Mutating a nanobody against NRDP1

The surface our nanobody covers is made mostly of loops, with a stretch of helix alongside, and it mixes hydrophobic side chains with polar and acidic ones. It belongs to the E3 ubiquitin ligase NRDP1 of Paramuricea clavata. Every structure and outcome here is computed, and none has been tested by experiment.

The target sequence is MACCPTEKEYGYEDSRFEKDVDENFHCSICYNVLKEPRMCRNNEHVFCLSCISEHLKVNSQTCPECNEHLSVDTLRRPRVLNNMLSKLRINCDYASRGCPEFTCVEGLETHVANCEFAPVFCSNENCGMEINKQDQVHHETEVCGYRKVKCHDCGHTGKLWEH

The starting nanobody is QVQLQESGGGLVQAGGSLRLSCAASGTTFKIIAMGWYRQAPGKERELVAGIFRKGLTYYADSVKSRFTISRDNAKNTVYLQMNSLKPEDTAVYYCAASESPGFDYPYWGQGTQVTVSS

Folding the sequences together gives this model.
Amino acid sequence: MACCPTEKEYGYEDSRFEKDVDENFHCSICYNVLKEPRMCRNNEHVFCLSCISEHLKVNSQTCPECNEHLSVDTLRRPRVLNNMLSKLRINCDYASRGCPEFTCVEGLETHVANCEFAPVFCSNENCGMEINKQDQVHHETEVCGYRKVKCHDCGHTGKLWEH
Amino acid sequence: QVQLQESGGGLVQAGGSLRLSCAASGTTFKIIAMGWYRQAPGKERELVAGIFRKGLTYYADSVKSRFTISRDNAKNTVYLQMNSLKPEDTAVYYCAASESPGFDYPYWGQGTQVTVSS
Repeated sequence: MACCPTEKEYGYEDSRFEKDVDENFHCSICYNVLKEPRMCRNNEHVFCLSCISEHLKVNSQTCPECNEHLSVDTLRRPRVLNNMLSKLRINCDYASRGCPEFTCVEGLETHVANCEFAPVFCSNENCGMEINKQDQVHHETEVCGYRKVKCHDCGHTGKLWEH
Repeated sequence: QVQLQESGGGLVQAGGSLRLSCAASGTTFKIIAMGWYRQAPGKERELVAGIFRKGLTYYADSVKSRFTISRDNAKNTVYLQMNSLKPEDTAVYYCAASESPGFDYPYWGQGTQVTVSS
């Protein structure tokens, strides 16, 4: 199970959306829902930015729909299509970790950045346990077996069971 | 987690045809691109043809118009129809599958030998 959002995810999987997504909103390369759509300058074919960029960089500097020359620098942003996509409702990147939220695509990045289900790691030395953000303080201060305590009488700092 | 099995290679006279097949199995739902690479003795492995999930195709210049890549999604199988074969097409042909459109960290088949005699 992935512990963080996949930045290399090309298009959004259909299963993430609250309602079925129209076929016209799908990338011809990855066949997922368009993510950061870009348009072929020549004939207005539409792809995810990451999908078309990799193709142009590694495979061929041609549009895979029309075979005309295409470079990343000449891609256009399809404003109307992007506005329609931005209003679709999509679940959180951390749904597999328990997040129940659906947001509009345009708000997804902001939600994910502040999501209480995002993975964080315990800061106590020798622990390193992965926990949900909402549980971090409780784990680090009350549950973790590696949390430090201080003997008030001697001033010695040690692990919990040393006293 | 993805296994690729090539078949269809062999010996053929110049001007002849062969059809290569590559069957994919395992966790194939994330595969965005499949294709064929080839490696002749003493040369680097090179892209021959690729196909995306929706069926869009692209070819190396050296094989355009002679080779055709196609896909049967129901069988998770990709084909390379090779016509008008030339001795310089002699190579080991490898099927590749990737979760990236650019074949980053691809899964590879074991390879199948194609030998074109003059």

Residues are numbered sequentially along each chain, with no antibody numbering scheme. Each round mutates the incumbent, the best design so far, and is judged against it.

Does I32->Y, in the binder's CDR1, weaken or strengthen the grip? It greatly weakens the predicted grip. The isoleucine rests against target Y10, I29 and C30, and with tyrosine the binder cannot be placed reliably. The larger ring probably does not fit this spot.

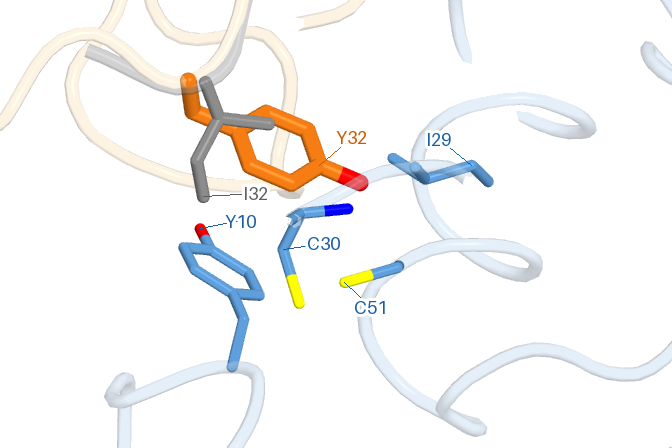
I32->Y laid onto the earlier pose, with the old side chain gray, the new one orange, and target Y10, I29, C30 and C51 blue. In every panel, a dashed line is a polar contact in that particular model; the discussion ignores those that don't recur across predictions.

Would you expect Y58->T, in CDR2, to destabilise the complex? Yes, the modelled complex is less stable. The tyrosine lies against target H55 and N59 and hydrogen-bonds to N59, while the variant has no dependable pose. A short, branched side chain may cover this edge poorly.

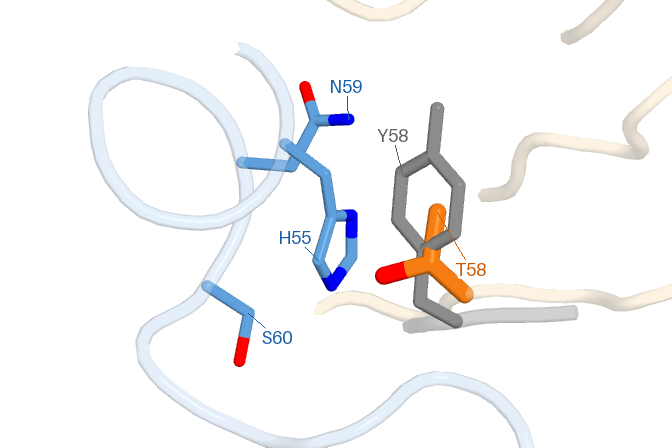
Y58->T beside target H55, N59 and S60.

Suppose I claim that I32->T + F52->L + S100->T + P101->S makes a better binder. Do you agree? You should disagree, since it is predicted to bind far worse. Binder I32, F52 and P101 all meet target I29, and binder S100 leans on target Y10. The variant finds no convincing placement, plausibly because hydrophobic surface is stripped from all three CDRs, though we cannot blame any one mutation.

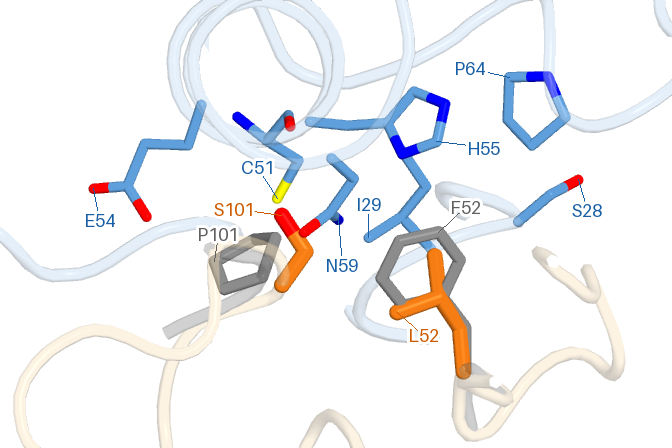
P101->S and F52->L laid onto the earlier pose, near target I29, C51, H55 and P64.

Is A33->S, in CDR1, a favourable change? Yes, it is predicted to be favourable, and it joins the incumbent. Neither residue touches the target steadily. Elsewhere, binder R53 gains contact with target C30, and binder F103 meets target N59 and hydrogen-bonds to it through the backbone, while binder Y58 lets go of target H55 and N59. The effect seems indirect, and the contacts do not reveal its cause.

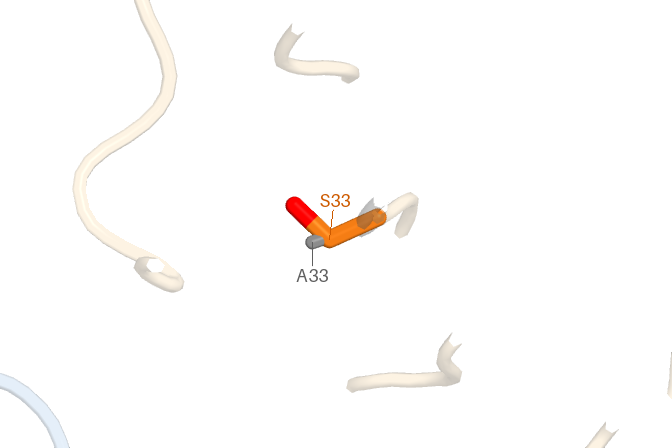
A33->S, with no target residue near enough to draw.

Should F52->V bind worse than this new incumbent? Yes, far worse by prediction. This CDR2 ring sits among target I29, H55 and P64, and valine leaves the docking uncertain. It likely lacks the broad, flat face needed to span those residues.

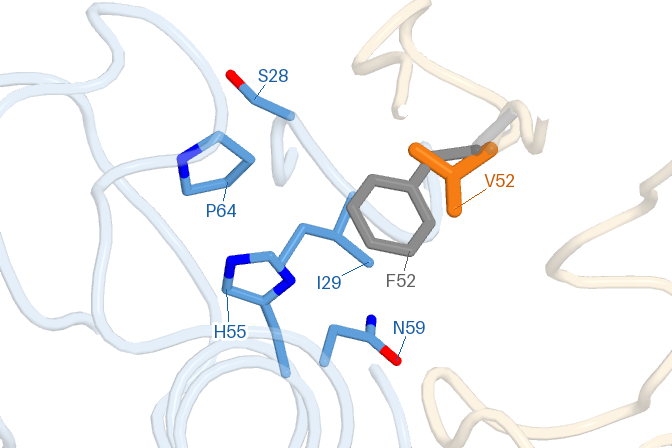
F52->V laid onto the earlier pose, among target I29, H55 and P64.

Does S100->D, in CDR3, tighten or loosen the hold? It sharply loosens the computed hold. The serine lies against target Y10, and no trustworthy pose emerges with aspartate. A negative charge may be unwelcome beside that ring on an already acidic surface.

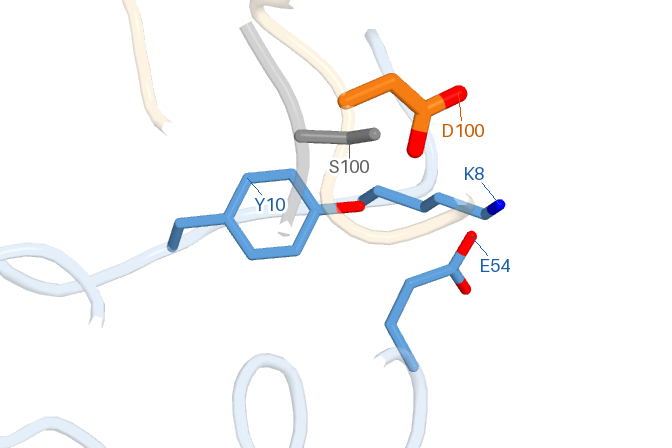
S100->D laid onto the earlier pose, near target K8, Y10 and E54.

Would E99->V, next door, destabilise the complex? Yes, severely, according to the prediction. The binder's glutamate only grazes target Y10, yet the valine variant cannot be docked with confidence. So light a contact does not explain the loss, and a change in CDR3 shape is only a guess.

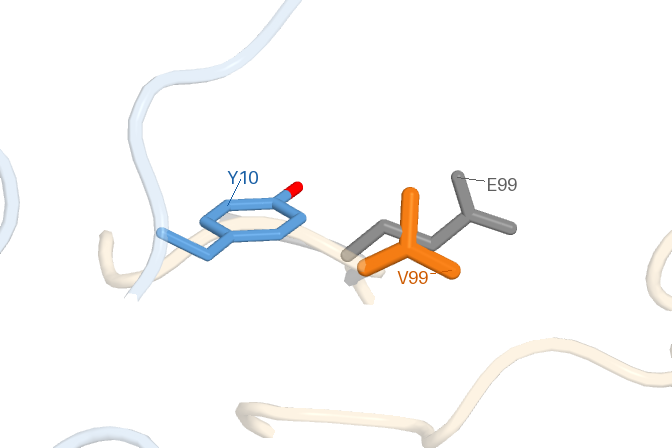
E99->V beside target Y10.

Would you agree that T28->S + F52->Y + Y58->F + E99->H beats the incumbent? You should, as it is predicted to bind better, and all four mutations carry forward. Binder Y52 stays against target I29 and H55, gives up P64, and adds hydrogen bonds to H55 and N59. Binder F58 restores contact with that same pair, while S28 stays clear and H99 only brushes target Y10. The backbone of binder G102 also regains a hydrogen bond to target E54. The new hydroxyl at 52 is an appealing explanation, but this round does not isolate it.

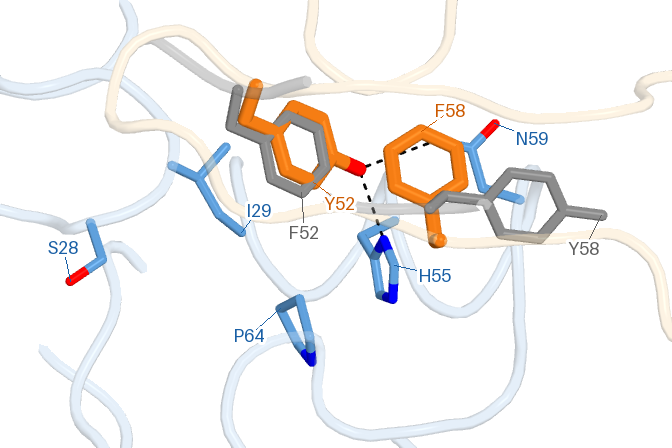
F52->Y and Y58->F near target I29, H55, N59 and P64.

Is G102->S, in CDR3, favourable for binding? It is predicted to be neutral, so glycine stays. Serine keeps the backbone hydrogen bond to target E54, adds one from its side chain, and touches target E54 and V58. Binder K30 also forms a salt bridge with target E13. Extra contacts do not automatically make a better design.

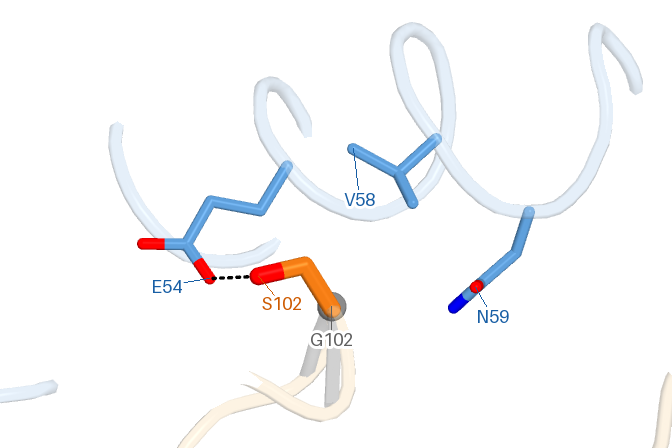
G102->S beside target E54, V58 and N59.

Should Y52->L bind worse than the incumbent? Yes, it is expected to bind far worse. Leucine cannot make the tyrosine's hydrogen bonds to target H55 and N59, and the binder's placement becomes unreliable. Phenylalanine serves here without a hydroxyl, whereas valine and leucine both fall short, so the aromatic ring is probably what matters most.

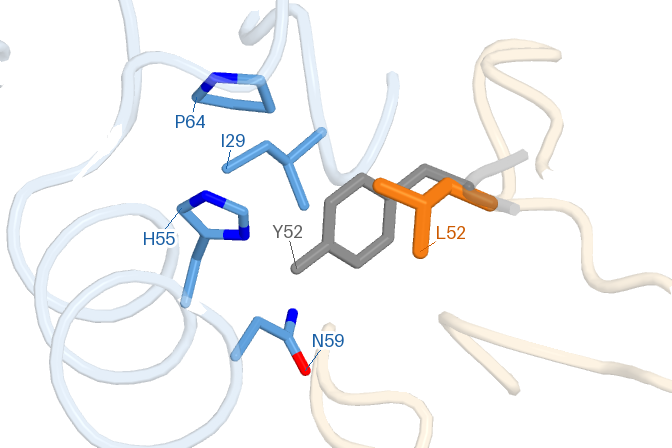
Y52->L among target I29, H55, N59 and P64.

Does P101->I, in CDR3, weaken or strengthen the grip? Neither, the predicted grip is essentially unchanged, and proline stays. Isoleucine covers the same target Y10, I29, C51 and E54, reaches H55, and adds a backbone hydrogen bond to Y10. Meanwhile binder I32 loses target I29 and C30, so gains and losses may cancel.

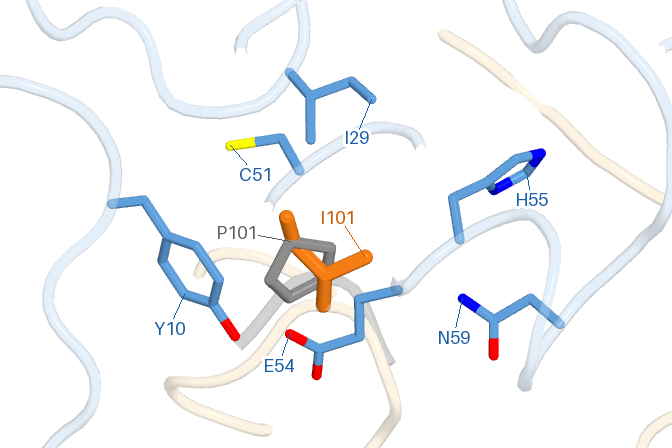
P101->I among target Y10, I29, C51, E54 and H55.

Would you expect K54->R + F58->W + G102->W + Y105->S to destabilise the complex? Yes, the modelled complex is much less stable. In the incumbent, binder K54 lies on target S28 and Y31, F58 on target H55 and N59, and Y105 on target P5, while G102 bonds to target E54. The variant has no credible pose. The tryptophans may crowd the interface, but the four effects cannot be separated.

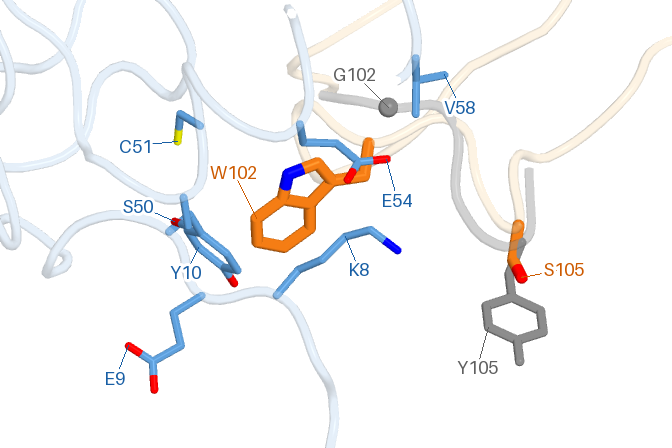
G102->W and Y105->S near target K8, Y10, E54 and V58.

Say I claim that K54->R + L56->Y + T57->E + P101->L is an improvement. Agree or disagree? Disagree, because its predicted binding is far worse. Binder L56 normally nestles against target S28, P64 and E65, with T57 just skimming P64, and now the binder cannot be positioned with any certainty. New bulk and charge in CDR2 could be responsible, as could leucine's shape at 101.

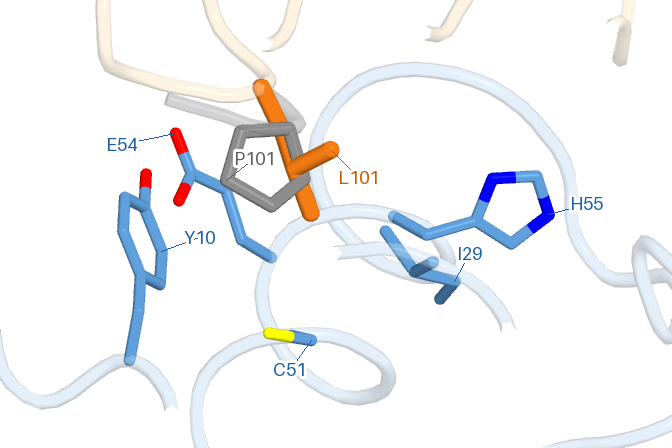
P101->L among target Y10, I29, C51, E54 and H55.

Is F58->I + P101->I + G102->A + Y105->F a favourable set? No, it is computed to be strongly unfavourable. Binder I101 still fills the proline's place, but I58 and F105 lose steady contact, and A102 lacks the backbone bond to target E54. Binder R53 also loses its hydrogen bond to target C30. Since P101->I alone is neutral, the cost likely comes from the other mutations or from the combination.

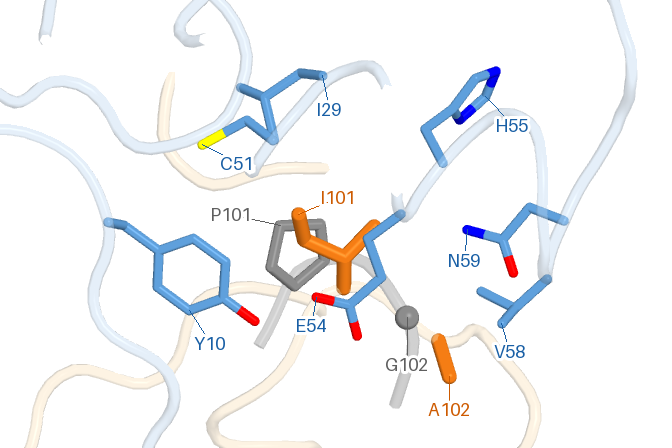
P101->I and G102->A near target Y10, I29, E54, V58 and N59.

Should P101->N bind worse than the incumbent? Yes, much worse in the model. Asparagine keeps only target Y10 of the proline's partners, the pose shifts, and binder I32 comes away from target Y10, I29 and C30. Binder F103 moves onto target Y10 and C51. With proline and isoleucine both tolerated, we can infer that this patch prefers a nonpolar side chain to an amide.

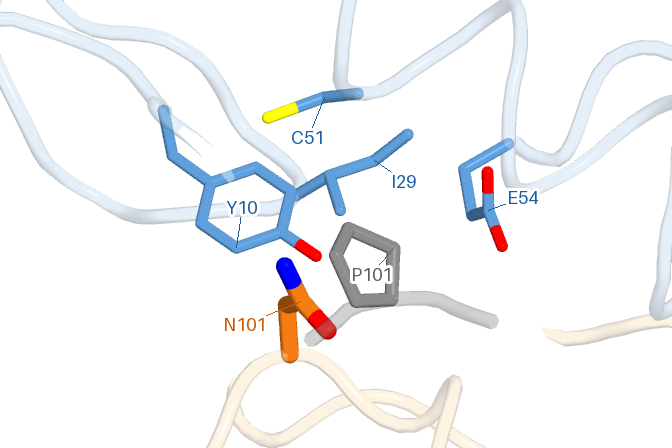
P101->N near target Y10, I29, C51 and E54.

Does F29->S, in CDR1, weaken or strengthen the grip? It strengthens the predicted grip, and this variant becomes the incumbent. The phenylalanine has no lasting contact, whereas serine hydrogen-bonds to target E7. Binder K30 gains a salt bridge with target E13, and binder R53 a backbone-to-backbone hydrogen bond with target I29, although binder L47, F58 and P101 lose contacts with target N59. A small polar residue may let CDR1 settle against the acidic loop.

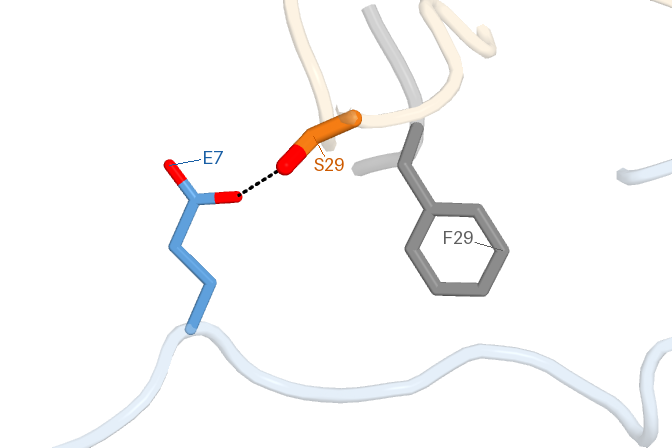
F29->S beside target E7, with the old binder laid onto the new pose.

Would Y52->W + K54->R + P101->I + F103->I destabilise the complex? Yes, the predicted loss is large. In the incumbent, binder Y52 hydrogen-bonds to target H55, K54 forms a salt bridge with target E23, and F103 holds target N59. The variant yields no reliable arrangement. Tryptophan may be too big at 52, but neither it, K54->R nor F103->I is tested alone.

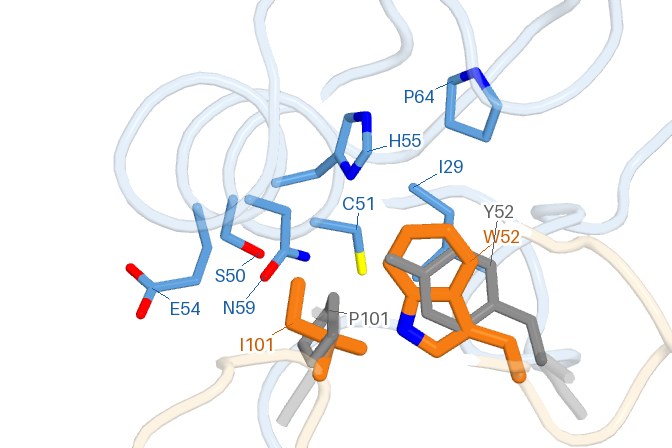
P101->I and Y52->W near target I29, C51, E54, H55 and P64.

The best design is therefore the one carrying T28->S + F29->S + A33->S + F52->Y + Y58->F + E99->H. It is predicted to bind far better than the start, and its interface is modelled with confidence.

Its sequence is QVQLQESGGGLVQAGGSLRLSCAASGTSSKIISMGWYRQAPGKERELVAGIYRKGLTFYADSVKSRFTISRDNAKNTVYLQMNSLKPEDTAVYYCAASHSPGFDYPYWGQGTQVTVSS

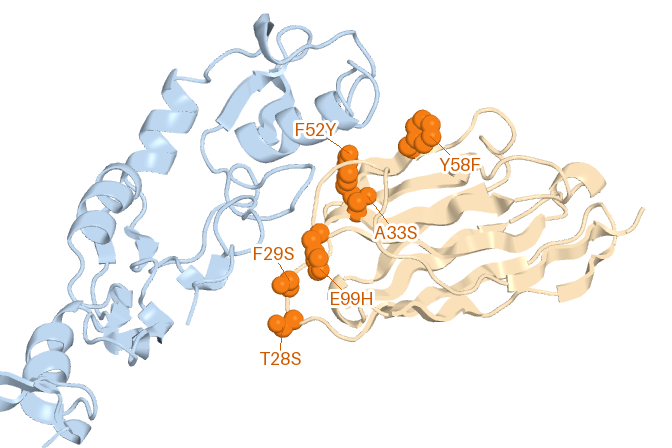
The whole final complex, with the target pale blue, the binder pale orange, and side chains that differ from the start as orange spheres.

So what does this target want? At the centre, the predictions favour close hydrophobic packing around target Y10, I29 and H55. On the binder, that means isoleucine at 32, proline or isoleucine at 101, and phenylalanine or tyrosine at 52, where tyrosine can also hydrogen-bond to target H55. A small, uncharged serine at 100 suits target Y10.

Around that centre, the favoured design offers polar partners to the target's glutamates, with binder S29 meeting E7, K30 meeting E13 and K54 meeting E23. Binder R53 bonds to the backbone of target I29 and C30, L56 covers target P64, and F103 meets target N59. Serine at 33 helps without touching the target, and an aromatic residue at 58 is preferred even though its contacts come and go.

The predictions argue against a bulky ring at binder position 32, an aliphatic residue at 52, threonine at 58, valine at 99, aspartate at 100 and asparagine at 101. They also counsel caution in changing several contact residues at once, since the only such set that helps keeps its aromatic rings nearly the same size.